Q: What surface does the binder cover on this target, the bacterial immunity protein 27 of a polymorphic toxin system?

Target sequence: MKLKSEETKLIGNWIFDNEKIITDPVSERINYLIKNYLIKIKTDESGWDILYQDIEDKRYWELIFSQSNLQGGGPPSLLSIDETIAKKKYNILNK

Starting binder, an 85-residue minibinder: GVLIREYENPERGTWEALIKISKEEEELVDEVESLLRSFARNSEEVKVYSEEMPLGDEIVVIFVLIVKDEKLFEKIIEEVKELDN

Folding the sequences together gives this model.
Amino acid sequence: MKLKSEETKLIGNWIFDNEKIITDPVSERINYLIKNYLIKIKTDESGWDILYQDIEDKRYWELIFSQSNLQGGGPPSLLSIDETIAKKKYNILNK
Amino acid sequence: GVLIREYENPERGTWEALIKISKEEEELVDEVESLLRSFARNSEEVKVYSEEMPLGDEIVVIFVLIVKDEKLFEKIIEEVKELDN
């Protein structure tokens, strides 16, 4: 259930069925991790991307909604992100 | 508030959007859902899908809007934005 050291990305999928979005097992694991394990740090300027941190190994992860899905709009993806890049993208000191 | 992310899907030949609203804004969620579902009922070119999604300490409602016609898509997006003031 925890993130393994060799994992660097979790790519969720959505299936559109009868007015509902059906989440795949990876999307469900992402939802579990962001709710129960990862620490929310900050949301980006757009309001869409969210930075989290793993409490055990201190790696940064960002939640994004990818736009490359053949079924339409991007399901959530959880991507490991370098600390320096994370601080630039999300670390807007006066905002 | 309503957050909207628009994109074109060349593989489906459609205009698409993600529309995100906090579940705490129950009236706004209901108004947007009613609007989107009305368009979907009135045109086969409009598809609407939705789900509640936990994003850590908050729950959001995400609508996925898929429309074949660009002008109709633009009209729907404009009307959604008007509901958010």

A: It covers a patch of aromatic and aliphatic side chains, including the target's Trp14, Phe16, Trp48, Ile50 and Phe65. Around it lie a strand edge at Glu19 to Ile21 and a glycine-rich loop. All structures and effects on binding here are a model's informed guesses, not measurements.

Q: What does mutating the binder's lysine 20 to arginine do?

A: Predicted binding is unchanged. From the second strand, either long, positive side chain lies against the target's Trp48 and hydrogen-bonds to its Gly47 backbone. The starting binder remains the parent sequence, the best so far, on which each mutant is built.

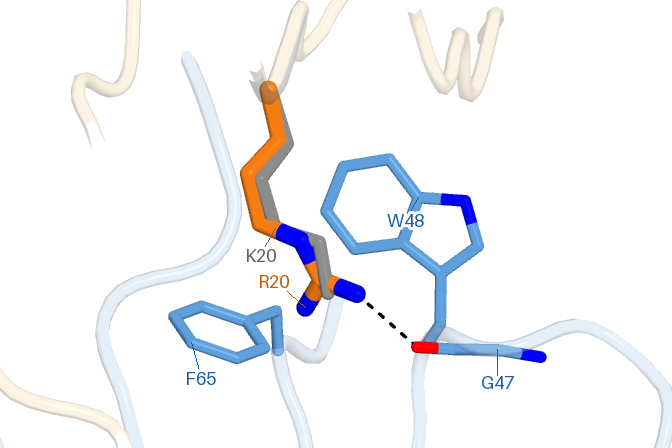
Lysine 20 to arginine, with the old side chain gray, the new one orange, and the target's Gly47, Trp48 and Phe65 blue. Throughout, dashed lines are the polar contacts of just the one model drawn; some don't hold up in repeat predictions, and the text doesn't count them.

Q: And arginine 12 to isoleucine?

A: The model finds binding about equally likely. This loop arginine has no stable contact, whereas isoleucine meets the target's Gln71. Elsewhere, contacts are both gained and lost, perhaps cancelling out.

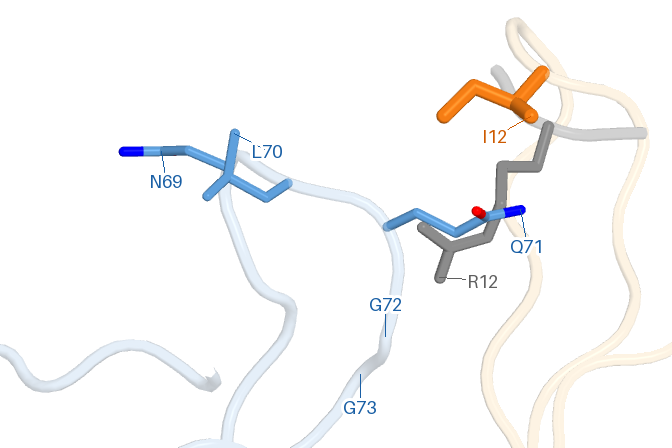
Arginine 12 to isoleucine beside the target's Asn69 to Gly73.

Q: Leucine 3 to isoleucine?

A: No real change is predicted. This first-strand residue loses the target's Gly47 but stays against Trp48, which apparently accepts either hydrophobic shape.

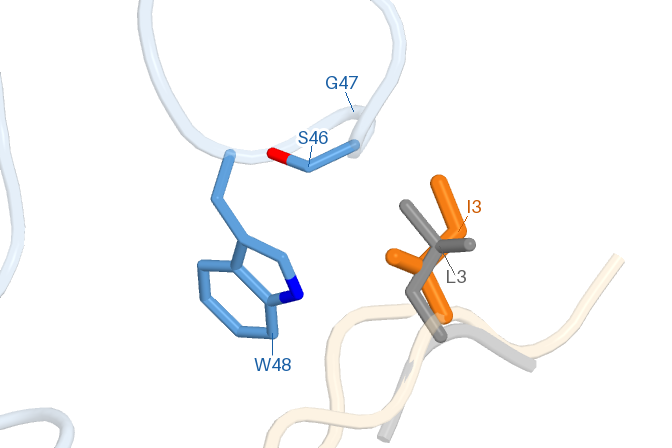
Leucine 3 to isoleucine near the target's Gly47 and Trp48.

Q: What about glutamate 16 to alanine?

A: Binding is expected to stay level. The second-strand glutamate has no lasting contact to lose, and alanine's new one with the target's Gly72 seems to add little.

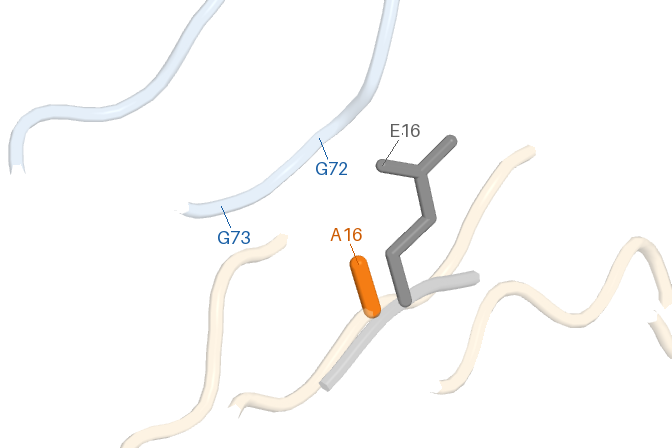
Glutamate 16 to alanine by the target's Gly72 and Gly73.

Q: Glutamate 58 to serine?

A: The mutant is about as likely to bind, by the model. Glutamate, on the fourth strand, only grazes the target's Lys40, so losing that touch probably costs little.

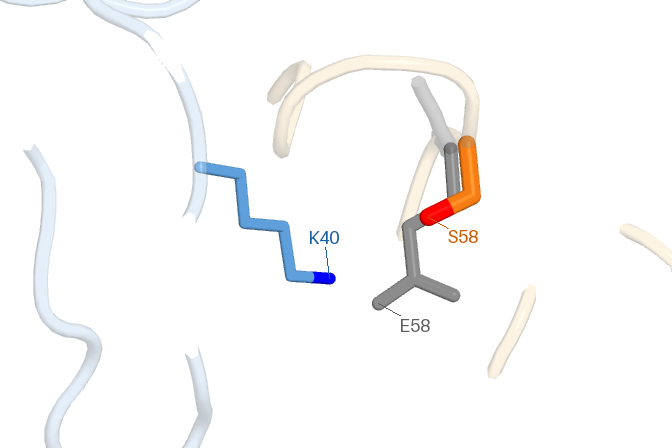
Glutamate 58 to serine near the target's Lys40.

Q: How does isoleucine 4 to leucine fare?

A: The prediction holds steady. Both side chains, on the first strand, merely brush the target's Trp48.

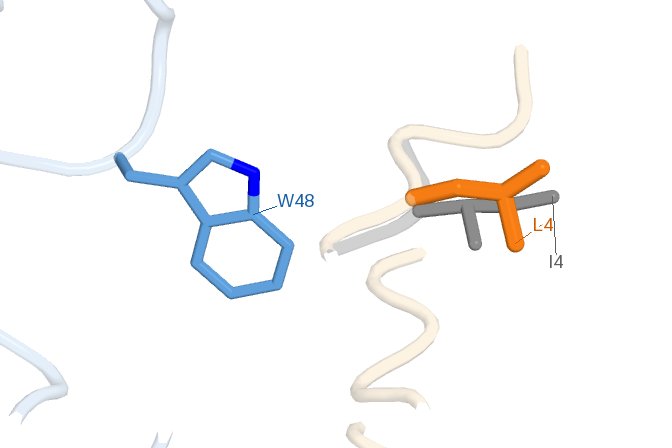
Isoleucine 4 to leucine with the target's Trp48.

Q: Arginine 12 to lysine?

A: Predicted binding stays much the same. Lysine skims the target's Asn69 and Gln71, where arginine has no firm hold. This loop position appears tolerant of charged and hydrophobic residues alike.

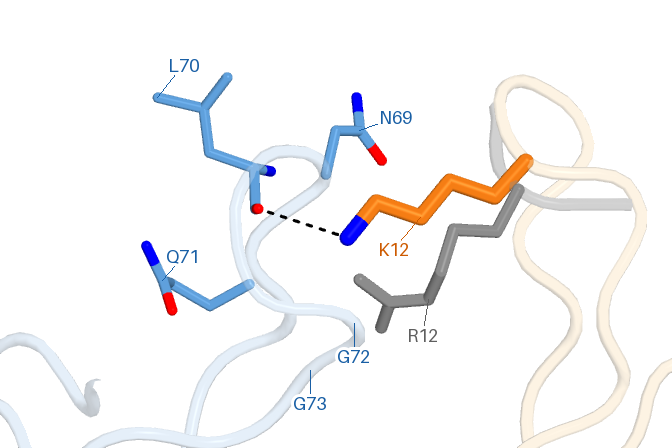
Arginine 12 to lysine alongside the target's Asn69 to Gly73.

Q: Arginine 5 to glutamate?

A: This is predicted to diminish binding sharply, and the model cannot place the mutant confidently. The first-strand arginine rests on the target's Trp48, forms a salt bridge with Asp49 and hydrogen-bonds to the Phe65 backbone. Glutamate cannot replace those polar bonds and would presumably repel Asp49.

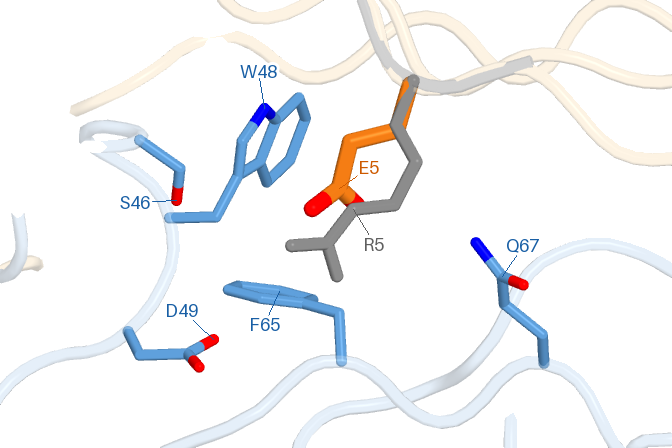
Arginine 5 to glutamate, overlaid on the parent's pose, near the target's Trp48, Asp49 and Phe65.

Q: Tyrosine 7 to tryptophan?

A: The model sees little difference. Either ring lies across the target's Gly72 and Gly73, whose lack of side chains leaves room for a flat aromatic. This first-strand position loses its hydrogen bond to the Gly73 backbone at no evident cost.

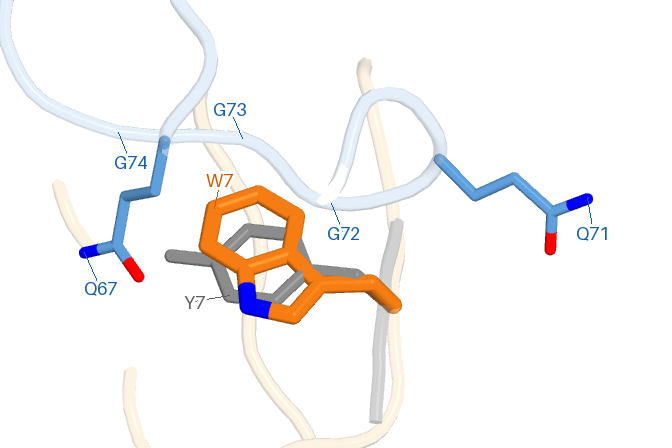
Tyrosine 7 to tryptophan against the target's Gln71 to Gly74.

Q: What about arginine 5 to valine?

A: By the model, this mutant is far less likely to bind, and its placement is uncertain. Valine is uncharged, so repulsion alone cannot explain both results here. Arginine's reach and bonding to the target's Asp49 and Phe65 backbone probably matter in themselves.

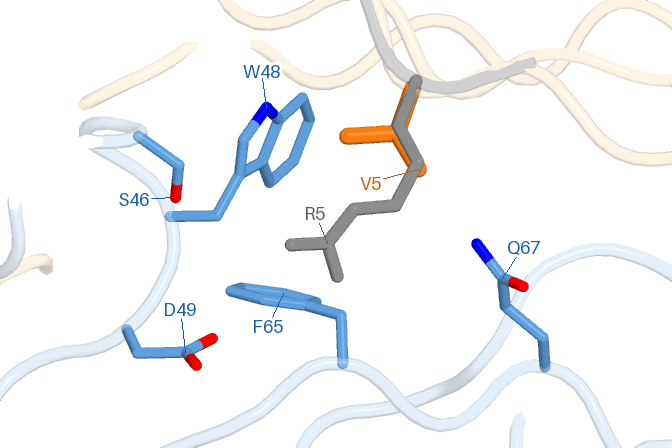
Arginine 5 to valine, superimposed on the parent's pose, by the target's Trp48, Asp49 and Phe65.

Q: Tyrosine 49 to glutamate?

A: The mutation is predicted to diminish binding. Tyrosine, on the third strand, covers the target's Phe16, Glu19 and Lys20. Glutamate leaves Phe16, though it gains Ile21 and a hydrogen bond to the Lys20 backbone. The target's Glu19 also loses its salt bridge with the binder's Arg37 and its backbone pairing with Ser50, possibly disturbed by the new negative charge.

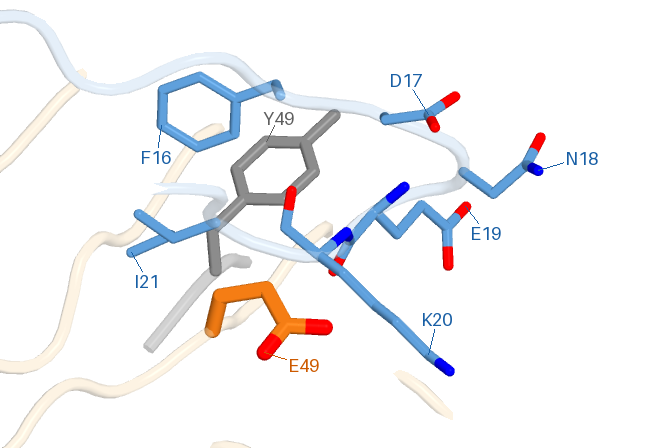
Tyrosine 49 to glutamate beside the target's Phe16 to Ile21.

Q: And tyrosine 49 to tryptophan?

A: Binding should be similar, according to the model. Tryptophan keeps tyrosine's contacts and adds the target's Ile21 and a hydrogen bond to the Asn18 backbone, without apparent benefit.

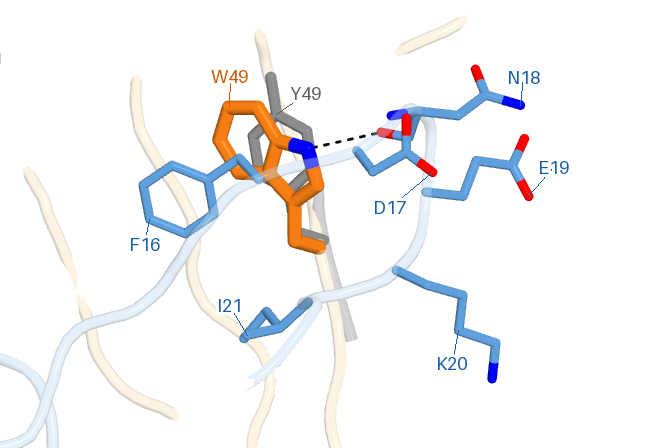
Tyrosine 49 to tryptophan along the target's Phe16 to Ile21.

Q: Isoleucine 62 to glutamate?

A: Binding becomes much less likely in the model. The fourth-strand isoleucine sits against the target's Phe65, while glutamate hardly reaches Phe65 or Trp14. A charge is probably costly among these nonpolar rings.

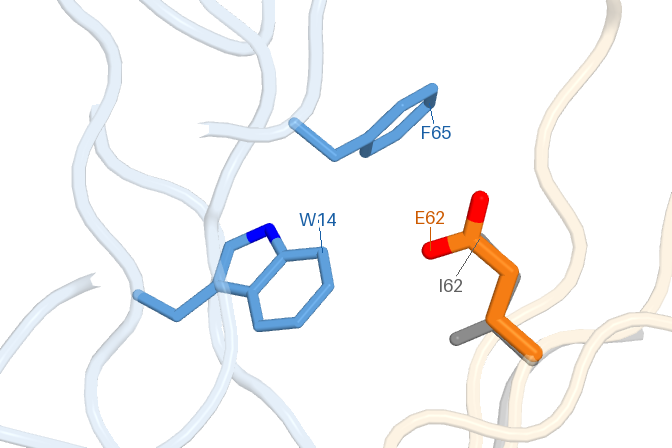
Isoleucine 62 to glutamate near the target's Trp14 and Phe65.

Q: Tyrosine 49 to methionine?

A: Predicted binding barely moves. Methionine trades tyrosine's contacts for the target's Ile21, and the binder's Arg37 lets go of Glu19. So neither the ring nor that salt bridge seems essential, which points to charge or lost backbone pairing as glutamate's problem at position 49.

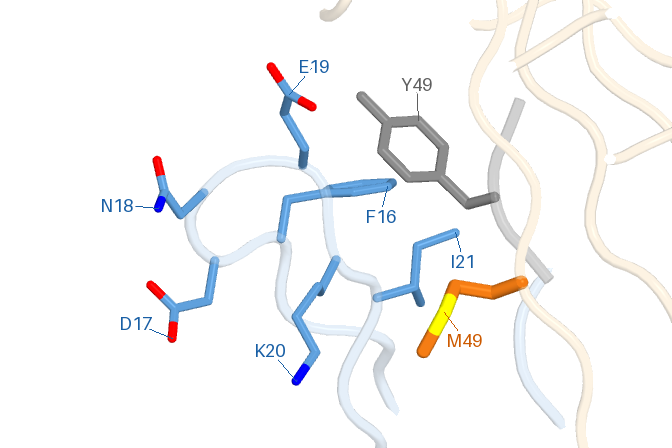
Tyrosine 49 to methionine next to the target's Phe16 to Ile21.

Q: Glutamate 6 to lysine?

A: The model is indifferent to this charge reversal. Although on the first strand, neither side chain engages the target.

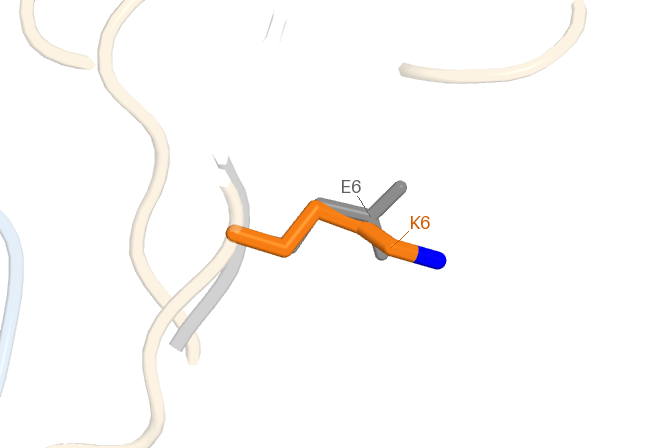
Glutamate 6 to lysine, with no target residue near enough to draw.

Q: Leucine 55 to phenylalanine?

A: This is predicted to boost binding, and the mutant becomes the parent sequence. From the third strand, leucine meets only the target's Ile50, while phenylalanine also reaches Thr43, Trp48, Leu63 and Phe65. The larger ring seems to fill a hydrophobic hollow. Nearby, the binder's Pro54 gains the target's Ile34 and its Gly56 backbone bonds to Tyr52, though its Ile62 leaves Phe65.

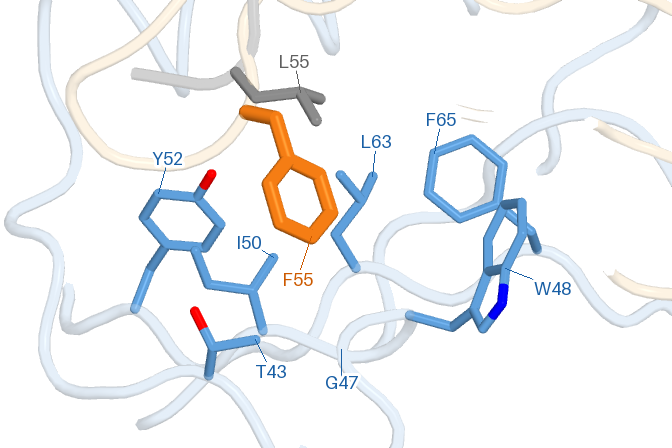
Leucine 55 to phenylalanine among the target's Thr43, Trp48, Ile50, Leu63 and Phe65.

Q: On that parent, isoleucine 62 to valine?

A: No clear shift in binding is predicted. Isoleucine now leans on the target's Trp14, and valine just brushes Trp14 and Ile21. Staying nonpolar seems to matter more here than exact size.

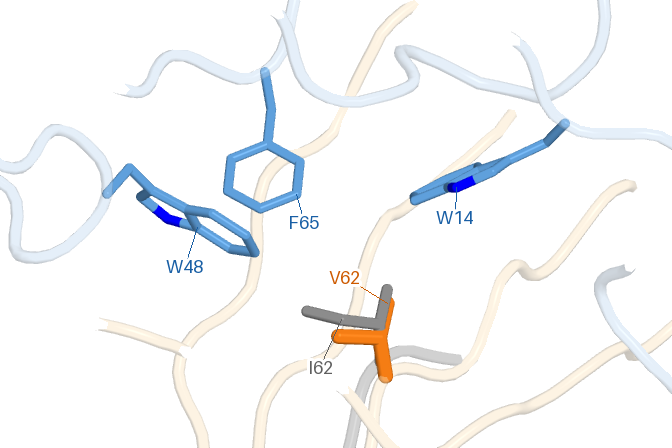
Isoleucine 62 to valine by the target's Trp14, Trp48 and Phe65.

Q: Isoleucine 4 to alanine?

A: The mutant is more likely to bind, by the model, and becomes the parent sequence. Both residues only graze the target's Trp48, so direct contacts do not explain the gain. Elsewhere, the binder's Tyr7 regains a hydrogen bond to the Gly73 backbone, and its Met53 moves from the target's Phe65 and Pro76 to Trp14 and Ile21. Since leucine changes little here, the smaller alanine may let the binder settle differently.

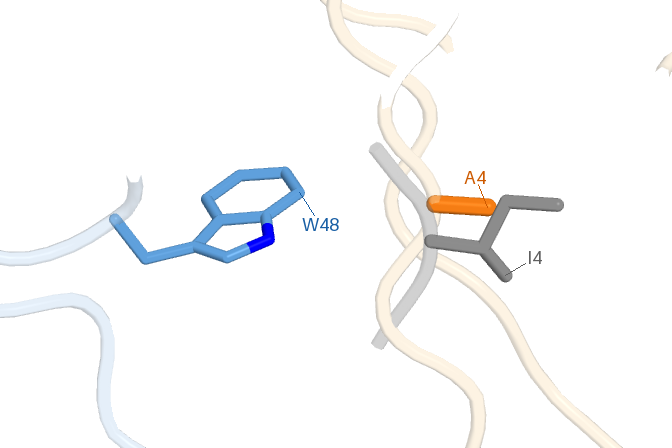
Isoleucine 4 to alanine near the target's Trp48.

Q: Which design is best overall?

A: The one carrying leucine 55 to phenylalanine and isoleucine 4 to alanine. The model places it confidently and finds it far more likely to bind than the starting binder.

Final sequence: GVLAREYENPERGTWEALIKISKEEEELVDEVESLLRSFARNSEEVKVYSEEMPFGDEIVVIFVLIVKDEKLFEKIIEEVKELDN

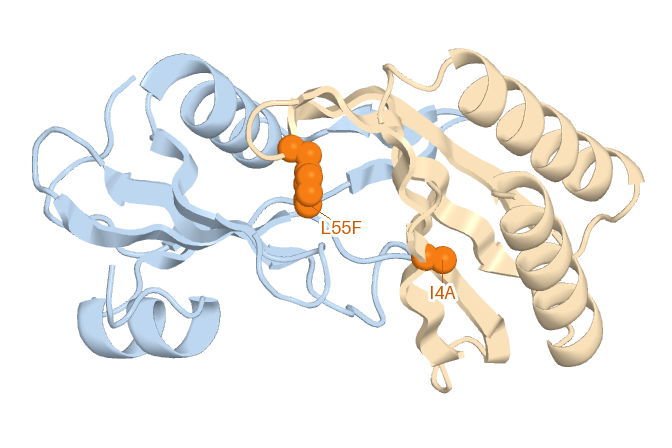
The final complex, with the target pale blue, the binder pale orange and the mutated side chains as orange spheres.

Q: What does this target want from a binder?

A: The predictions favor arginine at binder position 5, facing the target's Trp48, Asp49 and Phe65 backbone, and phenylalanine at 55, against Trp48, Ile50 and Phe65. They prefer a nonpolar residue at 62, a large uncharged one at 49 and alanine at 4, though the reason for alanine is unclear.

The binder's Leu3, Leu18, Met53, Val64 and Ile66 cover more of the hydrophobic patch, its Tyr7 lies on the glycine-rich loop, and its Ser50 pairs with the target's strand edge. Of these, only positions 3 and 7 are tested, and both accept a similar residue.

The model argues against replacing Arg5 with a short or acidic side chain, and against glutamate at 49 or 62. The mutations at peripheral positions 6, 12, 16 and 58 make little predicted difference.